# An antibody Fv at the helical face of a Tox-REase-7 domain

The starting design is an antibody Fv that sits against a charged, helical patch on a Tox-REase-7 domain-containing protein from Pseudomonas. All structures and binding effects here are a model's plausible estimates, and none has been measured.

Target: MKFDGIEDINGITLIDRKTALTTFDKQIQSVQRVSAALKQNPGVKAVFEFPNQKAADRATDILVEQNIRNISVRVAP

Starting design: VH: QVQLQQSGPELEKPGASVKISCKASGYIFTDHKMNWVKQSHGKSLEWIGLIDPESGSTSYNQKFRGKATLTVDKSSSTAYMDLLSLTSEDSAVYFCARSGKHTTELSYWGSGTPVTVSS VL: DIELTQSPAIMSASPGEKVTMTCSASSSVDDVHWYQQKSGTSPKRWIYDTDELGSGVPGRFSGSGSGNSYSLTISSVEAEDDATYYCQQSHKGITTFGSGTKVEIK

Co-folded model of the target and the binder:
């Protein structure tokens, strides 16, 4: 998974800009690999950015369903 | 595998109360909201309300305020709905249905609990 | 509360026909979700977020729409599509359902 930017707030935060997160198998597998990599790198955090609240809300629900707690979500129009 | 197992059919008299249960399994109970839906025989679905099991916070369809009360027991992963002061208009099938914390579709439904109110 | 009007209430179709049903909202909504219910069973999530197919839903189903006007289309109906379809909206956290479209396959 490619990341679109880095923020240096309390360590390294990787930013990935997405149009949407869906339940498509390859997308879920990619997100699960990111989550696993973050567990192995405690000083690194990840944030997924979405264009609107609807997309962010859907993404949050998908991450919860996958039991992924170490990736945060925000809106960035 | 997500399952919502509802309590069995109820037969009650007018003026009585009934408590319907919905036991959730196959997911973390506090990660999702629980909705309740009324279906009058063969007809429309009416949303009763929802409860967030994590906080206990509820939201009700105004039509059902004072009629329905939603609660949860986190230790048993069970949602409950109390229907008060039953009338024949309360005769219906009642479903519990899971939604996301931040999304609104009802992704999994219980099998339904028939309630019959007769004199 | 936002009223959802489904049309038609009942329709008949032969296998292979294209079927379109509508869900009209009394004011603008963000999305519509669709459920399939067969007689004697619980509703099943069919289409969510207007156009996303639920798990296991055949590709002959599609959803579209925006604002006040939404539709569900079956490109080529099959016998197993005999069911009632309900739309749902949840604008500002208040959920309402349409009255349903019963599809009868001959």
């Amino acid at each position: 998974m490619k990341f679109d930017g880095i923020e240096d707030i309390n360590g390294i935060t990787l930013i990935d800009r997405k149009t949407a997160l869906t339940t498509f198998d390859k997308q879920i597998q990619s997100v699960q690999r990111v989550s696993a990599a973050l567990k192995q790198n405690p000083g690194v955090k990840a944030v997924f950015e979405f264009p609107n609240q609807k997309a962010a809300d859907r993404a949050t629900d998908i991450l919860v369903e996958q039991n992924i707690r170490n990736i945060s979500v925000r809106v960035a129009p | 595998q997500v399952q919502l197992q509802q309590s069995g059919p109820e037969l009650e008299k007018p003026g009585a109360s009934v408590k319907i249960s919905c036991k959730a399994s196959g997911y973390i109970f506090t990660d999702h909201k629980m909705n309740w839906v009324k279906q009058s025989h063969g007809k429309s679905l009416e949303w009763i309300g929802l409860i967030d099991p994590e906080s206990g916070s509820t939201s009700y369809n105004q039509k059902f305020r004072g009629k329905a009360t939603l609660t949860v027991d986190k230790s048993s992963s069970t949602a409950y709905m109390d229907l008060l002061s039953l009338t024949s208009e309360d005769s219906a099938v009642y479903f519990c249905a899971r939604s996301g914390k931040h999304t609104t579709e009802l992704s999994y439904w219980g099998s339904g609990t028939p309630v019959t109110v007769s004199s | 509360d936002i009223e959802l009007t489904q049309s038609p209430a009942i329709m008949s179709a032969s296998p292979g026909e294209k079927v379109t049903m509508t869900c009209s909202a009394s004011s603008s909504v963000d999305d519509v979700h669709w459920y399939q219910q067969k007689s004697g069973t619980s509703p099943k999530r069919w289409i969510y977020d207007t156009d996303e197919l639920g798990s296991g839903v055949p590709g002959r189903f599609s959803g579209s729409g925006s604002g006040n006007s939404y539709s569900l289309t079956i490109s080529s109906v099959e016998a197993e599509d005999d069911a009632t379809y309900y739309c749902q909206q949840s604008h500002k956290g208040i959920t309402t359902f349409g009255s349903g479209t019963k599809v009868e396959i001959k």

Numbering runs sequentially along each chain. In CDR-H3, heavy-chain H102 rests against target D57 and T60, while heavy-chain T103 lies against target R58 and D61 and hydrogen-bonds to D61. Heavy-chain D31, R98 and E105 form salt bridges with target R69, E65 and R58, respectively, and that D31 also touches target V64.

Light-chain D31 pairs with target K54, light-chain D49 leans on K54 and pairs with R58, and light-chain Y48 lies against R58. Each round mutates the template, meaning the best design so far.

## The heavy-chain loops and CDR-L2

Q: In round 1, does heavy-chain T to H at position 103 improve predicted binding?

A: No, it is predicted to bind far worse. Threonine fits against target R58 and D61 and hydrogen-bonds to the latter, whereas with histidine the model cannot place the Fv reliably. The ring may be too bulky for this spot. The template stays.

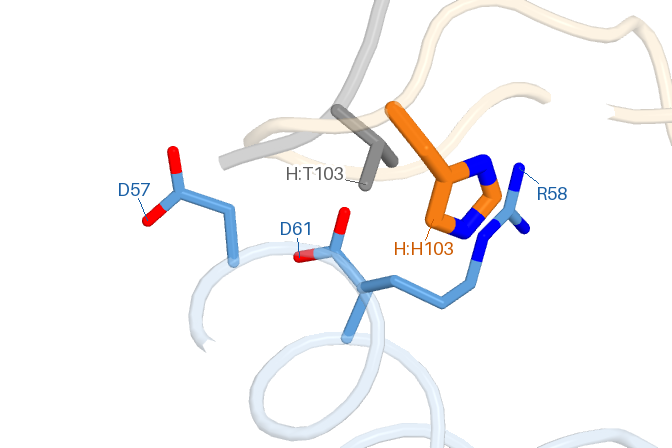
Heavy-chain T to H at position 103 near target D57, R58 and D61, with the old side chain gray, the new one orange and target residues blue. These views use one predicted model apiece and draw its polar contacts as dashes; the text goes by what most predictions agree on, which may be fewer bonds.

Q: Round 2 combines heavy-chain D to Q at position 31, heavy-chain G to D at position 100 and light-chain D to S at position 49. Should this enhance or reduce affinity?

A: It is expected to reduce it sharply, and no dependable pose emerges. The mutations remove the acids paired with target R69 and R58, and add an acid where glycine grazed target D61. Each could hurt, but their effects cannot be separated. None is kept.

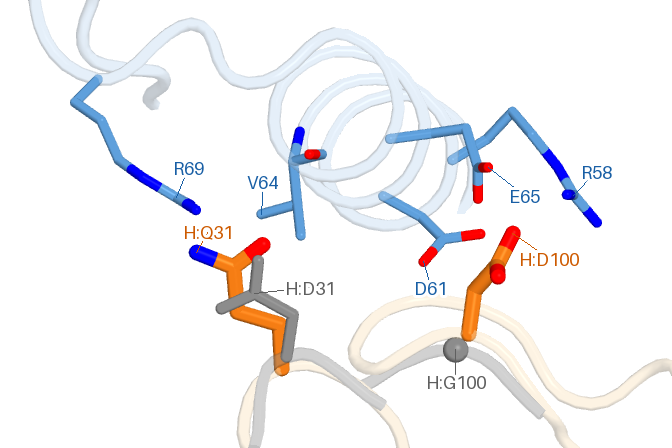
Heavy-chain D to Q at position 31 and G to D at position 100, laid onto the earlier pose beside target R58, D61, V64, E65 and R69.

Q: What happens in round 3 with light-chain E to I at position 52?

A: Predicted binding is roughly unchanged. Neither side chain holds a steady contact with the target, which probably explains why losing the charge matters so little. The template keeps its glutamate.

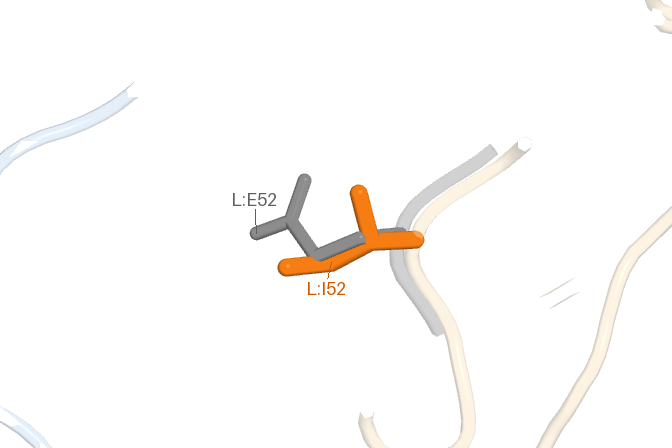
Light-chain E to I at position 52, with no target residue close enough to draw.

Q: Round 4 makes heavy-chain H to R at position 32, R to K at position 98 and T to S at position 103. Is that a gain, a loss or neutral?

A: A large predicted loss, with the binding position left uncertain. In the template, heavy-chain H32 brushes target V64 and E65, heavy-chain R98 pairs with E65, and heavy-chain T103 meets R58 and D61. Lysine keeps the charge and serine the hydroxyl, but both change the shape. No single mutation can be blamed, and all are dropped.

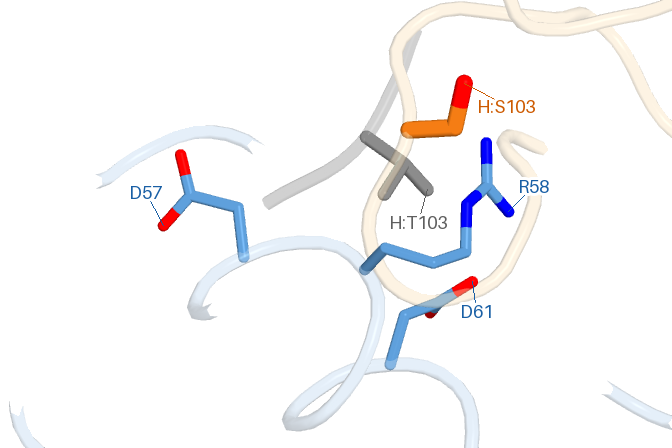
Heavy-chain T to S at position 103, laid onto the earlier pose beside target D57, R58 and D61.

Q: Would you expect round 5, heavy-chain K to H at position 101, to destabilise the complex?

A: No, predicted stability stays about the same. Both residues only skim target D61, so this side chain seems to contribute little. Lysine stays.

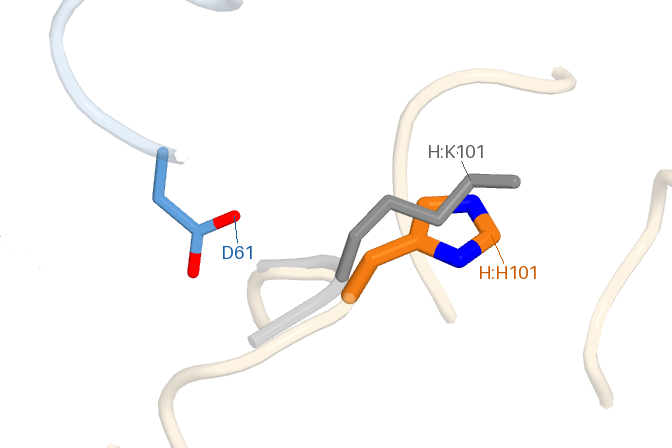
Heavy-chain K to H at position 101 beside target D61.

## The light chain at target K54 and R58

Q: Does round 6, light-chain D to K at position 31, make the Fv bind better?

A: No, computed binding is much worse. Aspartate forms a salt bridge with target K54, and with lysine the model finds no convincing placement. The likely cause is that an attraction has become a repulsion between positive charges. The template is unchanged.

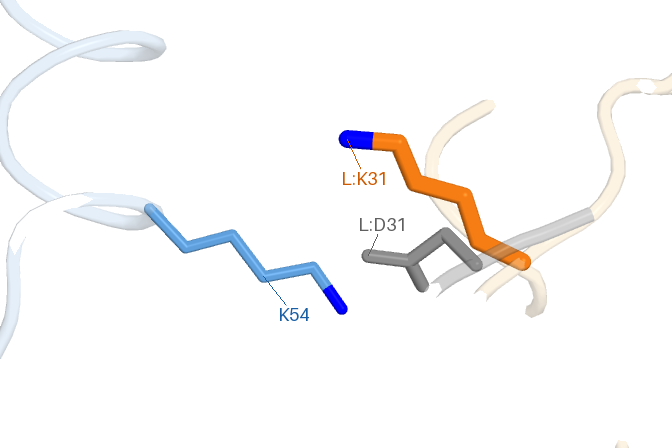
Light-chain D to K at position 31 beside target K54.

Q: Is round 7, light-chain Y to W at position 48, expected to raise or lower affinity?

A: It is expected to lower it greatly. This framework tyrosine rests against target R58, while the tryptophan variant has no trustworthy pose. Tryptophan is aromatic too, but it is wider and lacks the hydroxyl, and either difference could matter. Tyrosine stays.

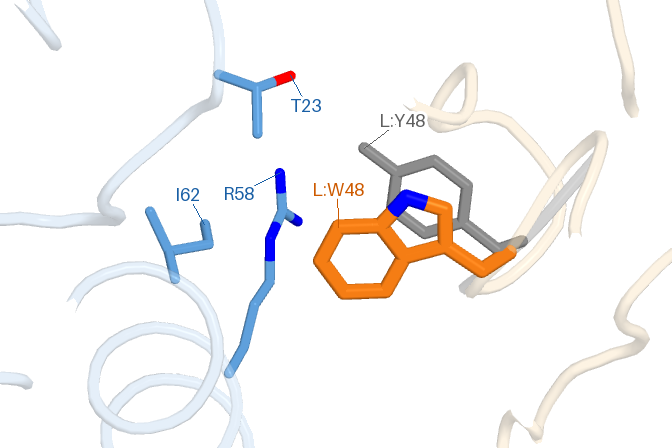
Light-chain Y to W at position 48 among target T23, R58 and I62.

## CDR-H3 and CDR-H1

Q: What happens in round 8 with heavy-chain D to G at position 31, G to N at position 100 and T to H at position 103?

A: Predicted binding gets far weaker, and the pose is unresolved. Glycine gives up the aspartate's contacts with target V64 and R69, and asparagine adds bulk near target D61. The histidine did comparable damage alone in round 1, so we learn little about the other two. Nothing carries forward.

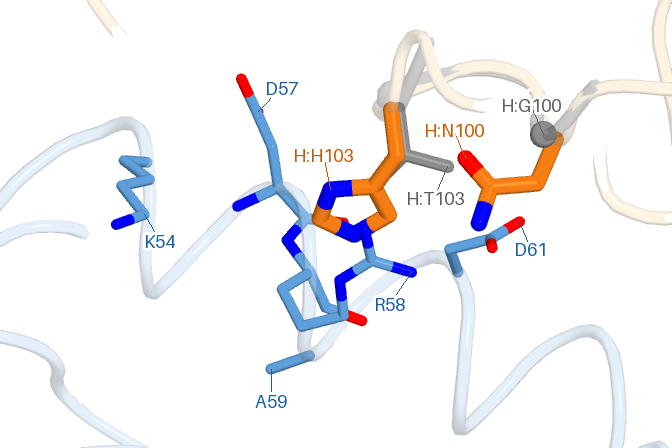
Heavy-chain T to H at position 103 and G to N at position 100, laid onto the earlier pose beside target K54, D57, R58, A59 and D61.

Q: How would you label round 9, heavy-chain E to D at position 105 with Y to R at position 108: gain, loss or neutral?

A: A predicted gain. The shorter acid keeps the salt bridge to target R58, and position 108 has no steady contact before or after. Elsewhere, heavy-chain H102 gains a hydrogen bond to target D61 and lets go of T60, while light-chain Y48 and E52 now touch target T23 and T22, respectively.

The shorter bridge may let the Fv settle differently, though neither mutation is tested alone. Both enter the template.

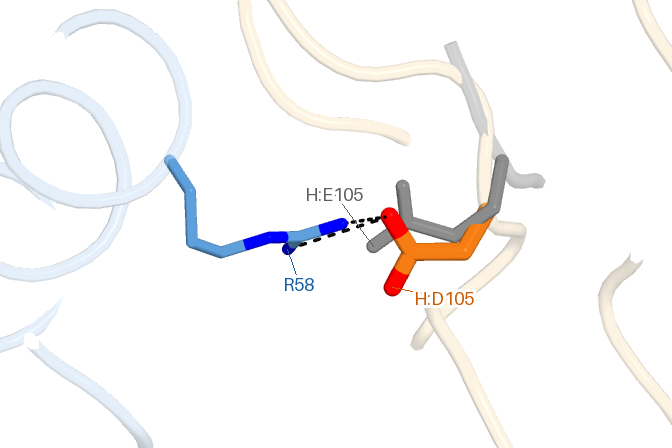
Heavy-chain E to D at position 105 beside target R58.

Q: Would round 10, heavy-chain H to F at position 32, destabilise the complex?

A: No, the complex is predicted to be more stable. In the current template, histidine hydrogen-bonds to target E65. Phenylalanine gives up that bond and lies against both V64 and E65. Covering the valine and the glutamate's carbon chain is plausibly worth more than the polar contact. The mutation joins the template.

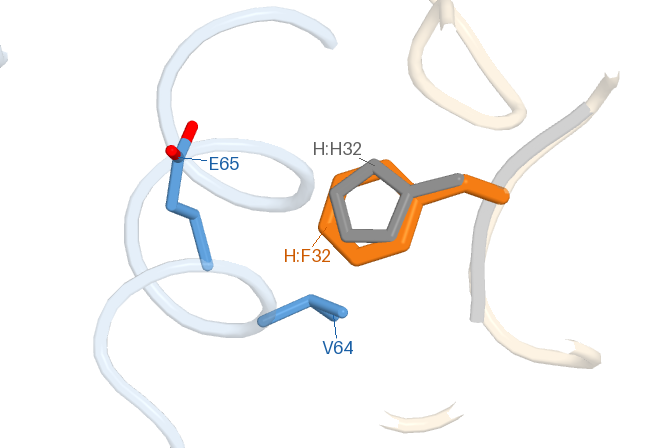
Heavy-chain H to F at position 32 beside target V64 and E65.

## The centre and edges of the interface

Q: Round 11 brings heavy-chain H to R at position 102, heavy-chain T to K at position 103 and light-chain S to Y at position 55. Does predicted binding go up?

A: No, it falls steeply, and the model settles on no clear pose. Heavy-chain H102 and T103 each hold target D61 through backbone and side-chain hydrogen bonds, while light-chain S55 just reaches target T23. Positive charge might seem to suit D61, but lysine at 103 would also sit by target R58. That is one suspect among several, and the template stands.

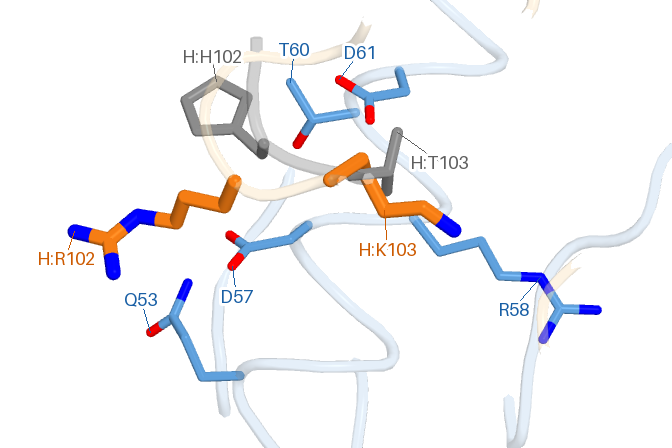
Heavy-chain H to R at position 102 and T to K at position 103 near target Q53, D57, R58, T60 and D61.

Q: Should round 12, heavy-chain T to I at position 103 with light-chain Y to W at position 48, enhance or reduce affinity?

A: A large reduction is expected, with no credible pose. Isoleucine lacks the hydroxyl that bonds to target D61. The tyrosine by now hydrogen-bonds to both the backbone and side chain of target T23, besides touching R58. Tryptophan was already harmful alone, so isoleucine's share is unknown. Both are discarded.

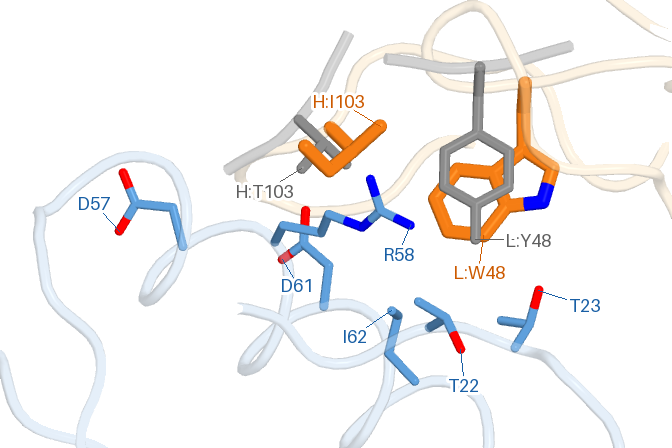
Light-chain Y to W at position 48 and heavy-chain T to I at position 103 near target T22, T23, D57, R58, D61 and I62.

Q: What does round 13, heavy-chain K to R at position 33, do to binding?

A: Very little, by prediction. The charge is preserved, and neither residue consistently reaches the target. The template keeps lysine.

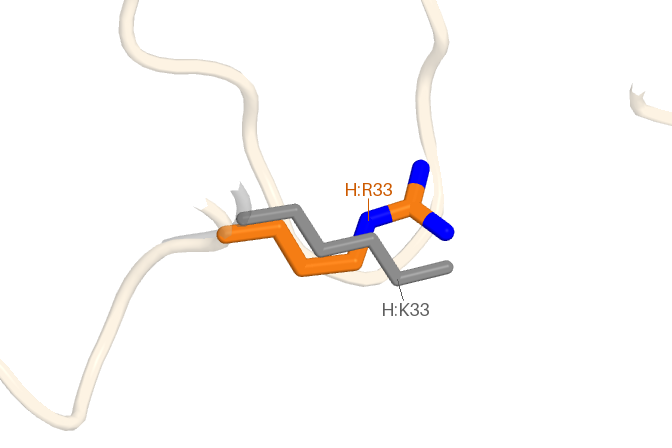
Heavy-chain K to R at position 33, with no target residue near enough to draw.

Q: Round 14 combines heavy-chain H to R at position 102, heavy-chain L to F at position 106 and light-chain E to I at position 52. Gain, loss or neutral?

A: A predicted gain. Arginine loses histidine's side-chain hydrogen bond to target D61 but keeps the backbone one, and it stretches across D57, T60 and D61. Its charge may suit this acidic patch, although no salt bridge appears. Light-chain I52 touches target T22 as glutamate did, and heavy-chain position 106 makes no steady contact either way.

The credit cannot be divided, but the arginine alone seems unlikely to explain round 11. All three enter the template.

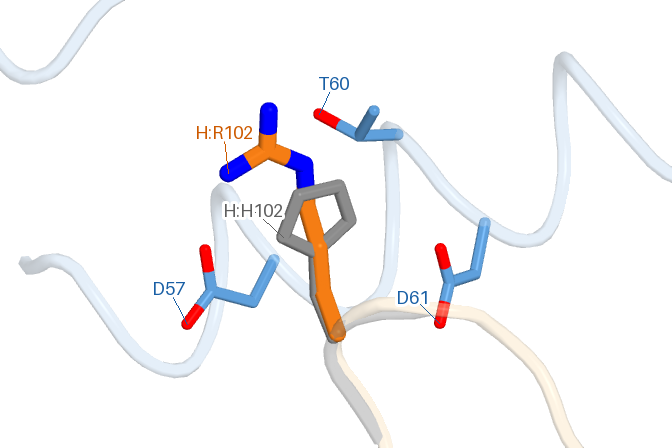
Heavy-chain H to R at position 102 beside target D57, T60 and D61.

Q: Would you expect round 15, heavy-chain D to Y at position 31, R to Y at position 102 and T to I at position 103, to destabilise the complex?

A: Yes, it is predicted to be less stable, and the pose shifts. Heavy-chain Y31 loses target V64 and R69 and only brushes T60. Heavy-chain Y102 moves to target Q53, K54 and D57, and heavy-chain I103 spreads over K54, D57, R58 and D61. Both backbones now bond to D57 in place of D61.

Heavy-chain Y27 picks up target V64, and heavy-chain F32 and R98 reach D61. However, F32 leaves target E65, and light-chain D31 loses its bridge to K54. The new contacts apparently do not repay the lost ones, and the template is retained.

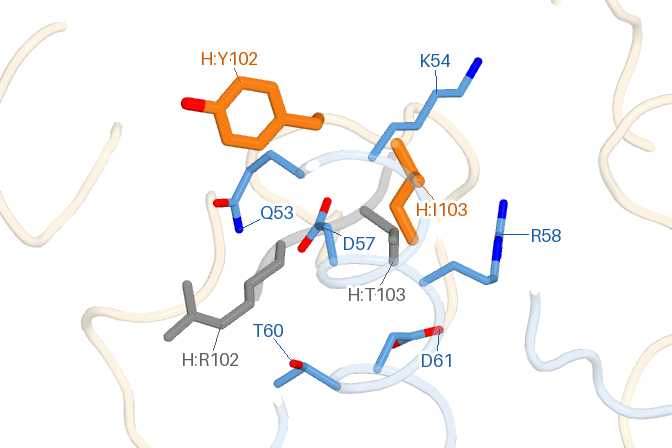
Heavy-chain T to I at position 103 and R to Y at position 102 near target Q53, K54, D57, R58, T60 and D61.

## What this target wants

The best design comes from round 14 and carries the mutations of rounds 9, 10 and 14. It is predicted to bind far better than the start, with moderate confidence in the modelled interface.

Final design: VH: QVQLQQSGPELEKPGASVKISCKASGYIFTDFKMNWVKQSHGKSLEWIGLIDPESGSTSYNQKFRGKATLTVDKSSSTAYMDLLSLTSEDSAVYFCARSGKRTTDFSRWGSGTPVTVSS VL: DIELTQSPAIMSASPGEKVTMTCSASSSVDDVHWYQQKSGTSPKRWIYDTDILGSGVPGRFSGSGSGNSYSLTISSVEAEDDATYYCQQSHKGITTFGSGTKVEIK

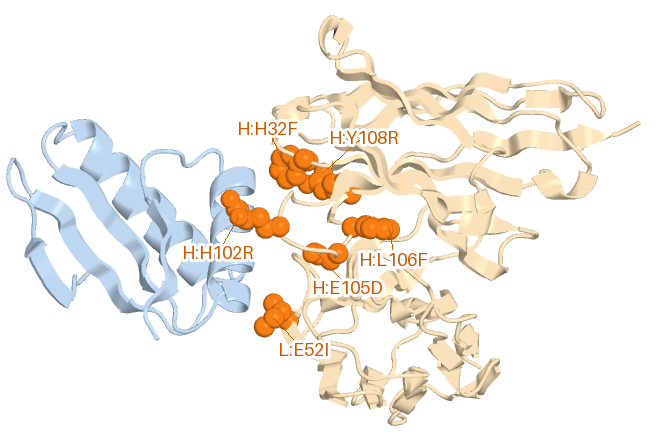
The final complex, with the target pale blue, the binder pale orange and side chains that differ from the start as orange spheres.

At the centre, the predictions favor a CDR-H3 that holds target D61, with the backbones of heavy-chain R102 and T103 bonded to it and the small threonine adding its hydroxyl. Around this they favor complementary charges: heavy-chain D105 and light-chain D49 for target R58, light-chain D31 for K54, heavy-chain D31 for R69 and heavy-chain R98 for E65. Light-chain R45 remains near target R58, an untested pairing of like charges.

They also favor phenylalanine at heavy-chain position 32, over target V64 and E65, and tyrosine at light-chain position 48, between target T23 and R58. The clearest things to avoid are histidine at heavy-chain position 103, lysine at light-chain position 31 and tryptophan at light-chain position 48. Every variant that replaces heavy-chain T103 or D31 fares worse, though mostly alongside other mutations, while single swaps with little or no target contact leave predicted binding about where it was.